User: The target is an Arm DNA-binding domain-containing protein from an unclassified Shewanella.

Target sequence: MALSDSKLRNIKAPYHGPIEIADRDGLSVRITKNAVIAFYYRFRWQAKQQRIKIGRYPDIKLSVARATALEYRQLLVDNLDPRCHGINRGAARLLGDICNDFMKAYAYPQLSPTTVVLYESFISKYIVPNFNINVERYRYTEWIKLLDGVRNETTAANAGSILKRLKTVIRWSKARGEIKSSACL

Starting minibinder: MPFPFDETMREAMRLLRASGRRLSEKQVLERAAVFKILHRLLGVPAERLVREYLEDPEAFKERVRAERRAYEGDGDEPLAALYDRMVAVLEAQ

Modelled complex:
């Protein structure tokens, strides 16, 4: 039950066929009546069905979509969430990226607008400009440097608030498989 | 952050307090947060957003729902959810 390049090339508007066609290894396409073809990777994460849009055909060829699906599968084998993966293969997981994933996966869907503003301010003011560190190499000395800077510019109470929010973000990220459980903090 | 509120947030709160509407401080804070987020997402000054809301709250809420639709079916469901929560704040009276 696999797709082929010829099947995809022959899809024309108006499209009257199935809106979703499975390929293999979790790869599928969704097709609109205007013949817009999009590749998706479907998987289960913590007992819930999930999907990731890979891209549109023909911008993404079938062979590339299949390779991408296998890469996502390998992340699942390693107990890593593929939704966080796209930019991380071989590259450092930066704290700004982790914070952004927290915002998208947790804060925006779950938290009040007031709390969203607090996290956005924390991230934009303290993390992205001056503390956008490699999460896998994060050490106490990097944390102390941030806290000392905040304490010098503002107050000890504000430094404590930043610690609390960062711990929340890191705990969330570990629990969801976005970073290794052994990451410092 | 002992002062999580920047100038944008404070100005939105000031305009809401000055509006003559019967808003609790919690409602002022929550609505101001909505306008700060919309200022970031839409690139429209928060003062203008507050004034548009105060002039015709129902039309403003429909504008926010229309902006939400831009994220629907685009794989950006988290921002769509944020828009839904913002509309809910504006509907709570």
């Amino acid at each position: 039950m696999a797709l082929s390049d010829s099947k995809l090339r022959n899809i024309k508007a108006p499209y009257h066929g199935p809106i979703e066609i499975a390929d293999r290894d979790g790869l599928s396409v969704r097709i609109t009546k205007n013949a817009v073809i999009a590749f998706y990777y479907r998987f289960r994460w913590q007992a819930k069905q999930q999907r990731i849009k890979i891209g549109r055909y023909p911008d993404i060829k079938l062979s590339v979509a299949r390779a991408t699906a296998l890469e996502y599968r390998q992340l699942l084998v390693d107990n890593l969430d593929p939704r966080c993966h796209g930019i991380n293969r071989g590259a450092a997981r930066l704290l700004g990226d982790i914070c952004n994933d927290f915002m998208k996966a947790y804060a925006y869907p779950q938290l009040s607008p007031t709390t969203v503003v607090l996290y956005e301010s924390f991230i934009s003011k303290y993390i992205v400009p001056n503390f956008n560190i490699n999460v896998e190499r994060y050490r106490y000395t990097e944390w102390i440097k941030l806290l000392d800077g905040v304490r010098n510019e503002t107050t000890a109470a504000n430094a404590g608030s930043i610690l609390k929010r960062l711990k929340t973000v890191i705990r969330w990220s570990k629990a969801r498989g976005e970073i290794k459980s052994s990451a410092c903090l | 952050m002992p002062f999580p509120f920047d100038e944008t947030m404070r100005e939105a709160m000031r305009l809401l307090r000055a509006s003559g509407r019967r808003l609790s401080e919690k409602q002022v804070l929550e609505r101001a947060a909505v306008f700060k987020i919309l200022h970031r997402l839409l690139g429209v000054p928060a003062e203008r957003l507050v004034r548009e809301y105060l002039e015709d709250p129902e039309a403003f809420k429909e504008r926010v729902r229309a902006e939400r639709r831009a994220y629907e079916g685009d794989g950006d469901e988290p921002l769509a959810a944020l828009y839904d929560r913002m509309v809910a704040v504006l509907e709570a009276q």

Model: All structures and binding effects here are computed predictions, not experimental measurements.

User: What do p.Val34Leu and p.Arg85Trp do to the binder?

Model: The candidate ranks far lower than the starting design, which remains the reference. In the reference, Val34 on helix 2 rests against target Pro113, while Arg85 on helix 5 hydrogen-bonds to the backbone of target Pro109 and Leu111. Tryptophan cannot reproduce arginine's spread of hydrogen-bond donors, and leucine may crowd the proline. The candidate has no reliable pose, so either could be responsible.

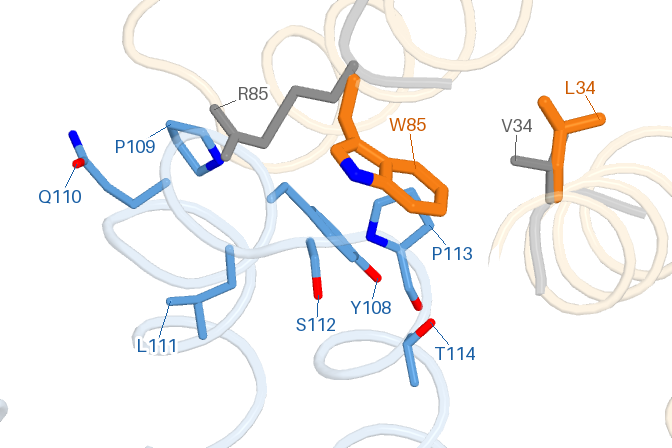
Mutations p.Arg85Trp and p.Val34Leu overlaid on the reference pose near target Tyr108 to Thr114, with old side chains gray, new ones orange and target residues blue. Throughout, dashed lines are the polar contacts of just the one model drawn; a bond that most other predictions lack is treated as absent in the text.

User: What about p.Leu82Arg with p.Arg85Glu?

Model: This is expected to be a much weaker binder, and the model cannot place it with confidence. Leu82 on helix 5 normally lies against target Tyr108, a contact that a charged side chain probably suits less well. Glutamate at 85 cannot donate hydrogen bonds to backbone carbonyls and may repel them.

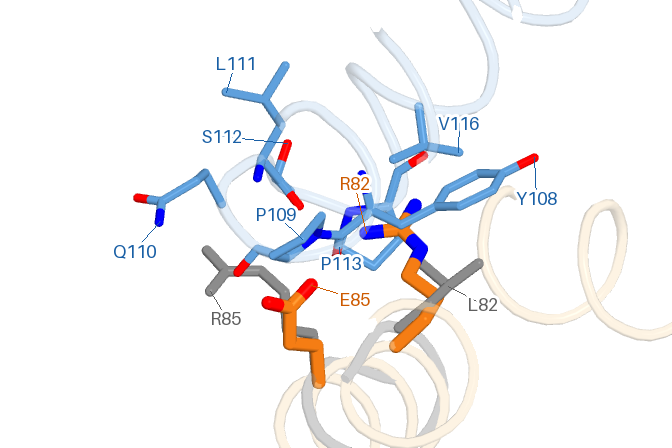
Mutations p.Leu82Arg and p.Arg85Glu overlaid near target Tyr108, Pro109 and Leu111.

User: And p.Met1Phe with p.Ala33Asn?

Model: By the model, the candidate is far less likely to bind, and its position is unresolved. Met1, in the binder's opening loop, has no consistent target contact in the reference. Ala33 on helix 2 fits against target Pro113 and Val117, so a larger, polar asparagine on that nonpolar patch is the likelier problem.

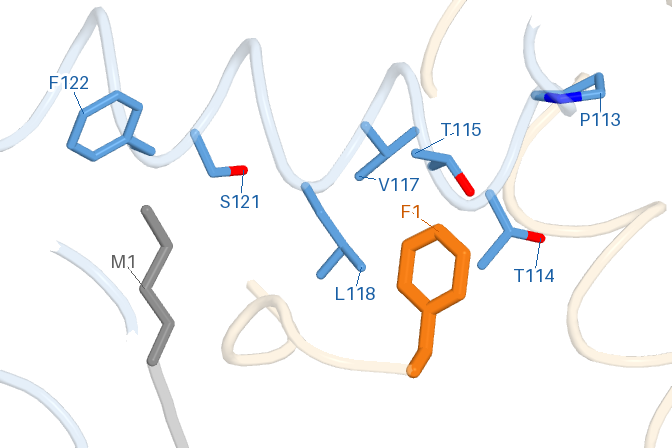
Mutation p.Met1Phe overlaid near target Val117, Leu118 and Phe122.

User: How does p.Leu82Tyr fare with p.Arg85Glu?

Model: It ranks far lower, with no dependable pose. Tyrosine could in principle replace leucine against target Tyr108, but Arg85's hydrogen bonds are again given up. Both candidates with Glu85 fare badly, which casts suspicion on it, although both also change Leu82.

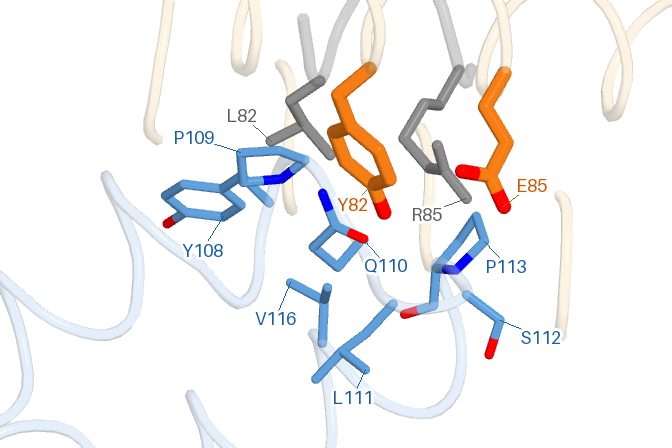
Mutations p.Arg85Glu and p.Leu82Tyr beside target Tyr108, Pro109 and Leu111.

User: What happens with p.Ala33Glu and p.Arg40Lys?

Model: The candidate is predicted to bind much more weakly, and no clear arrangement emerges. Arg40 on helix 2 forms a salt bridge with target Glu120; lysine keeps the charge but has less reach and fewer donors. Glutamate at 33 would bring a charge to target Pro113 and Val117, plausibly a mismatch like that of asparagine.

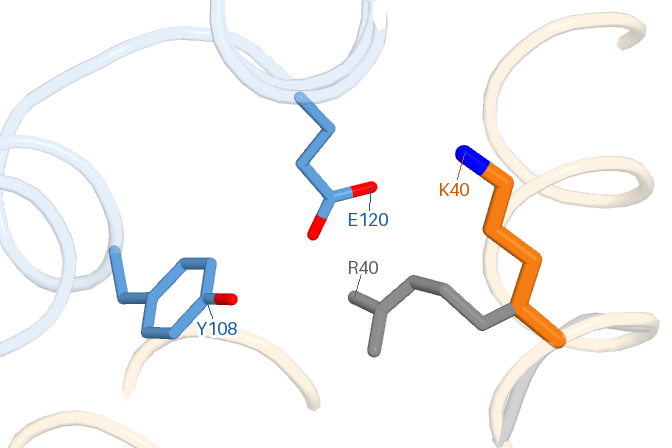
Mutation p.Arg40Lys overlaid near target Tyr108 and Glu120.

User: What about p.Lys36Trp with p.Leu41Arg?

Model: This is expected to be a stronger binder and becomes the reference. Both positions are on helix 2. Lys36 touches only target Val117, whereas Trp36 also covers Glu120 and Ser121. Leu41 has no regular contact, and Arg41 just grazes target Glu120. Elsewhere, binder Phe3 gains target Leu118 and binder Leu82 gains Val116, while binder Ala81 slips from Pro109. The broad indole ring seems the likelier contributor, though neither mutation is tested alone.

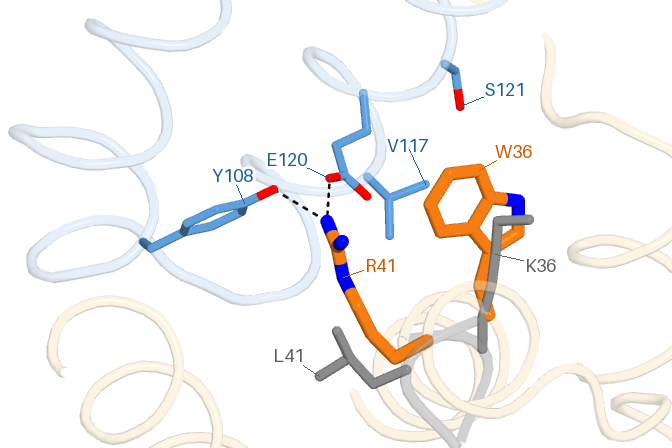
Mutations p.Lys36Trp and p.Leu41Arg beside target Val117, Glu120 and Ser121.

User: And p.Glu30Ile with p.Ile37Gly?

Model: The pair ranks far below the new reference and yields no trustworthy pose. Glu30 on helix 2 only brushes target Thr114, but Ile37 on the same helix nestles among target Pro113, Val116 and Val117. Glycine probably leaves a hole in that hydrophobic cluster and may loosen the helix.

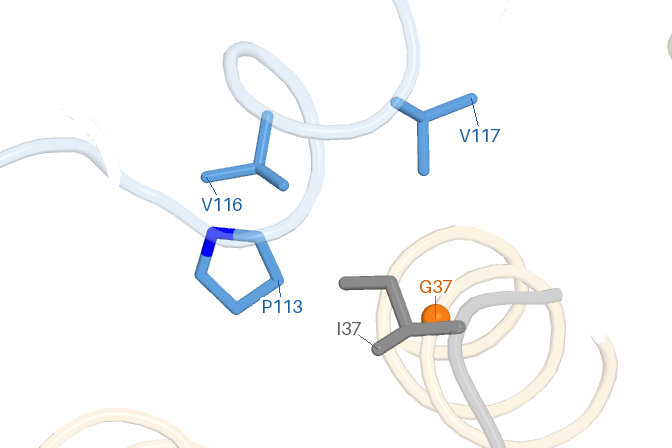
Mutation p.Ile37Gly overlaid near target Pro113, Val116 and Val117.

User: What do p.Pro4Tyr and p.Leu23Trp do?

Model: The candidate is predicted to bind more tightly, so both mutations are carried into the reference. In the opening loop, Pro4 sits against target Asn158, whereas Tyr4 lies on Val117 and Leu118. Binder Met1 and Phe3 gain backbone hydrogen bonds to target Asn158, and binder Met9 on helix 1 reaches Val117. The aromatic ring may help seat the loop. Position 23, in another loop, makes no lasting contact with either side chain, though an indirect effect is possible.

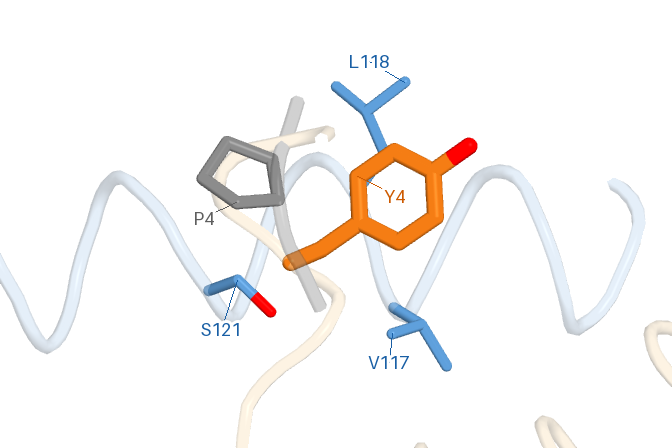
Mutation p.Pro4Tyr near target Val117, Leu118 and Ser121, with the old binder overlaid on the new pose.

User: How about p.Leu29Met and p.Arg85Tyr?

Model: This one ranks lower. Leu29 on helix 2 leans on target Thr114, which Met29 hardly reaches. Arg85 in the current reference hydrogen-bonds to the backbone of target Tyr108, Pro109 and Leu111. Tyr85 lies against Leu111, Ser112 and Pro113 without those bonds, suggesting that ring packing is a poor substitute here.

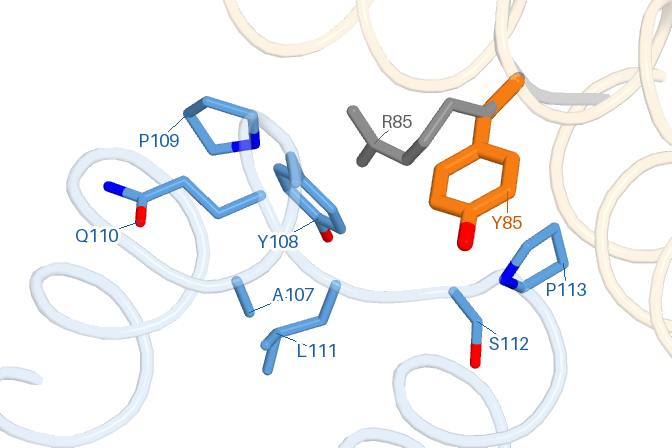
Mutation p.Arg85Tyr beside the target stretch from Ala107 to Pro113.

User: What comes of p.Tyr4Val with p.Trp36Tyr?

Model: It is expected to be a far weaker binder. Val4 gives up target Val117 and Leu118 and makes a backbone hydrogen bond to Asn158, while binder Met1 and Phe3 lose theirs. Phe3 also leaves target Ile162, although binder Phe5 picks up Leu118. Tyr36 keeps target Val117 but not Glu120 or Ser121. Both side chains shrink, and either loss of coverage could matter.

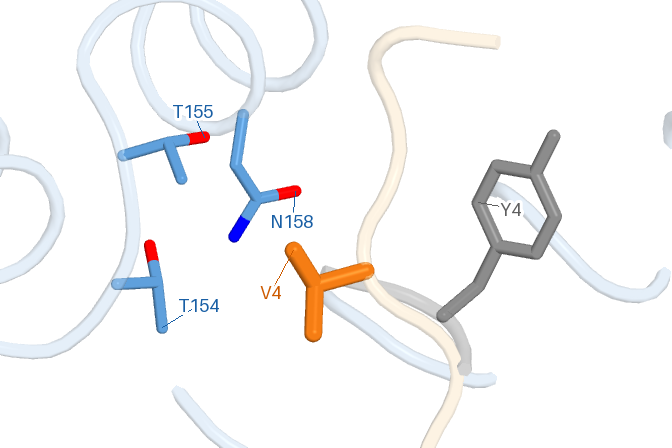
Mutation p.Tyr4Val near target Thr154, Thr155 and Asn158, with the old binder overlaid.

User: And p.Glu30Val with p.Arg85Tyr?

Model: The model finds this much less likely to bind and settles on no firm pose. Arg85's bonds to the target loop are again sacrificed, and valine, a poor helix former, replaces a glutamate that scarcely meets target Thr114. The contacts do not explain why the drop exceeds that of the earlier Tyr85 candidate.

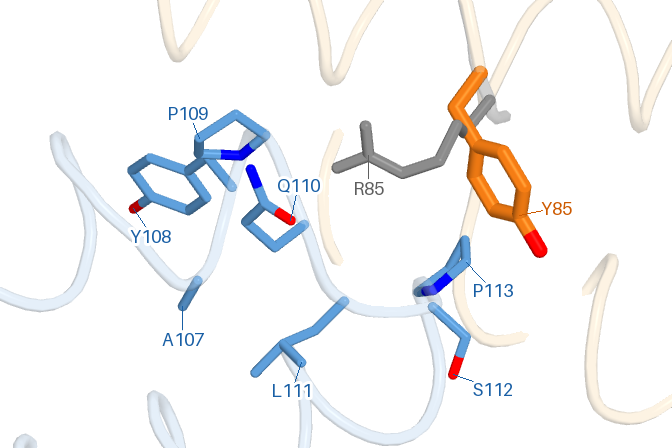
Mutation p.Arg85Tyr beside target Tyr108, Pro109, Leu111 and Pro113.

User: What about p.Leu29Thr with p.Ala81Tyr?

Model: It ranks about level, and the reference stays. Thr29 largely lets go of target Thr114. On helix 5, Ala81 only skims target Tyr108 and Pro109, whereas Tyr81 rests on Pro109. Binder Phe3 gains target Tyr126, but binder Met9 loses Val117 and binder Trp36 loses Ser121. Gains and losses may cancel, or these edge positions may matter little.

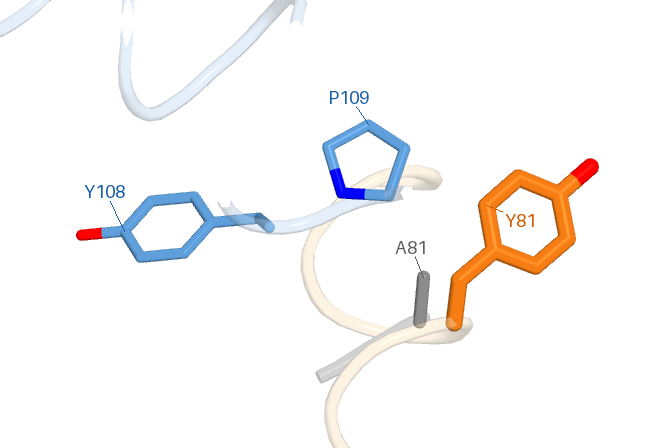
Mutation p.Ala81Tyr beside target Tyr108 and Pro109.

User: How do p.Ala33Met and p.Leu82Gln fare?

Model: The candidate is predicted to bind far more weakly, and it adopts a different pose. Ala33 fits against target Pro113 and Thr114; Met33 instead meets Tyr108, Pro113 and Val116. Gln82 trades leucine's packing on target Tyr108 and Val116 for a hydrogen bond to the Pro109 backbone. Methionine is nonpolar, so size may be the issue it shares with asparagine and glutamate at 33, though the loss of Leu82 could also explain the result.

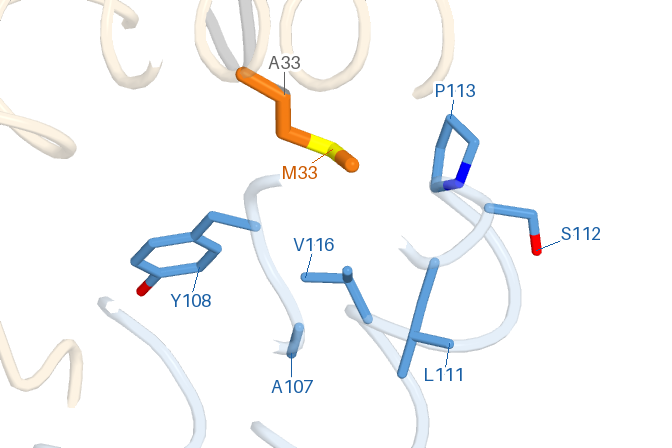
Mutation p.Ala33Met near target Tyr108, Pro113 and Val116, with the old binder overlaid.

User: What do p.Tyr4Trp and p.Glu30Pro do?

Model: Predicted binding is essentially unchanged, so neither is adopted. Trp4 keeps target Val117 and Leu118 and adds Thr114, while Pro30, like glutamate, has only a glancing contact with Thr114. Binder Phe3 gains target Tyr126, and binder Arg85 loses its bond to the Tyr108 backbone. Another large aromatic seems acceptable at 4, and position 30 apparently tolerates even proline.

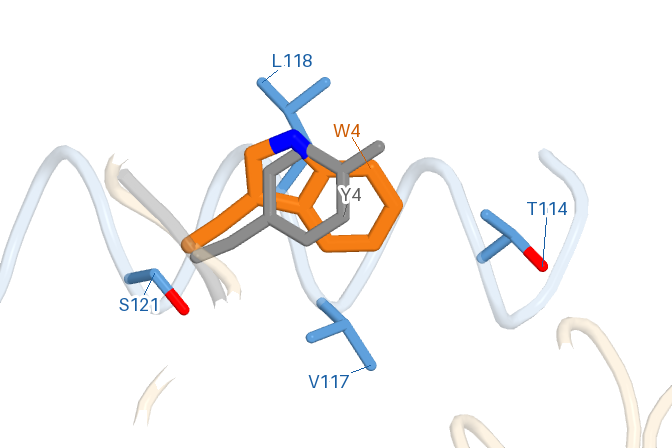
Mutation p.Tyr4Trp beside target Thr114, Val117, Leu118 and Ser121.

User: And p.Tyr4Phe with p.Arg40Ile?

Model: This candidate ranks far lower, and its pose shifts. Ile40 makes no stable contact, forfeiting arginine's salt bridge to target Glu120 and hydrogen bond to Ser124. Phe4 leaves target Val117 for a patch including Leu118, Ser121, Phe122 and Ile162. Binder Phe3 moves off Leu118 and Ser121 and reaches target Ala157, while binder Met1 loses its bond to Asn158. Losing the charged anchor is a plausible cause, but the rearranged loop may contribute.

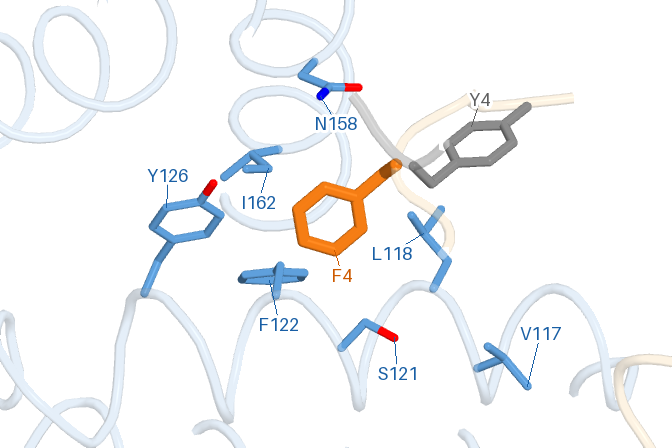
Mutation p.Tyr4Phe among target Leu118, Ser121, Phe122, Tyr126 and Ile162.

User: Which design is best overall, and what does this target want?

Model: The best carries p.Pro4Tyr, p.Leu23Trp, p.Lys36Trp and p.Leu41Arg. It ranks far higher than the start, with a confidently predicted interface.

Final sequence: MPFYFDETMREAMRLLRASGRRWSEKQVLERAAVFWILHRRLGVPAERLVREYLEDPEAFKERVRAERRAYEGDGDEPLAALYDRMVAVLEAQ

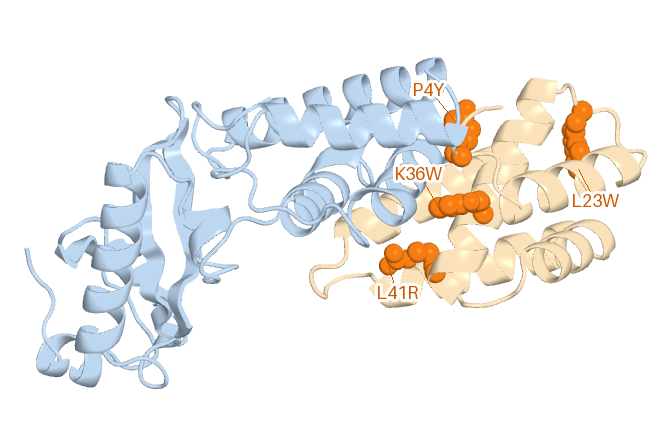
The final complex, with the target pale blue, the binder pale orange and the mutated side chains as orange spheres.

The predictions favor close nonpolar packing around target Pro113, Val116 and Val117, with a small Ala33, branched Val34 and Ile37, and a broad Trp36 extending to target Glu120 and Ser121. Leu82 suits target Tyr108 and Val116. Two arginines appear to anchor the binder: Arg40 at target Glu120 and Ser124, and Arg85 at the backbone of the Tyr108 to Leu111 loop. In the binder's opening loop, tyrosine or tryptophan at 4 covers target Val117 and Leu118, while Phe3 reaches Phe122 and Ile162, and backbone hydrogen bonds hold Asn158.

The predictions argue against replacing either arginine, enlarging residue 33, shrinking 4, 36 or 37, or making 82 polar. Positions 29, 30 and 81 look more forgiving. Because the mutations come in pairs, each single-position preference remains an inference.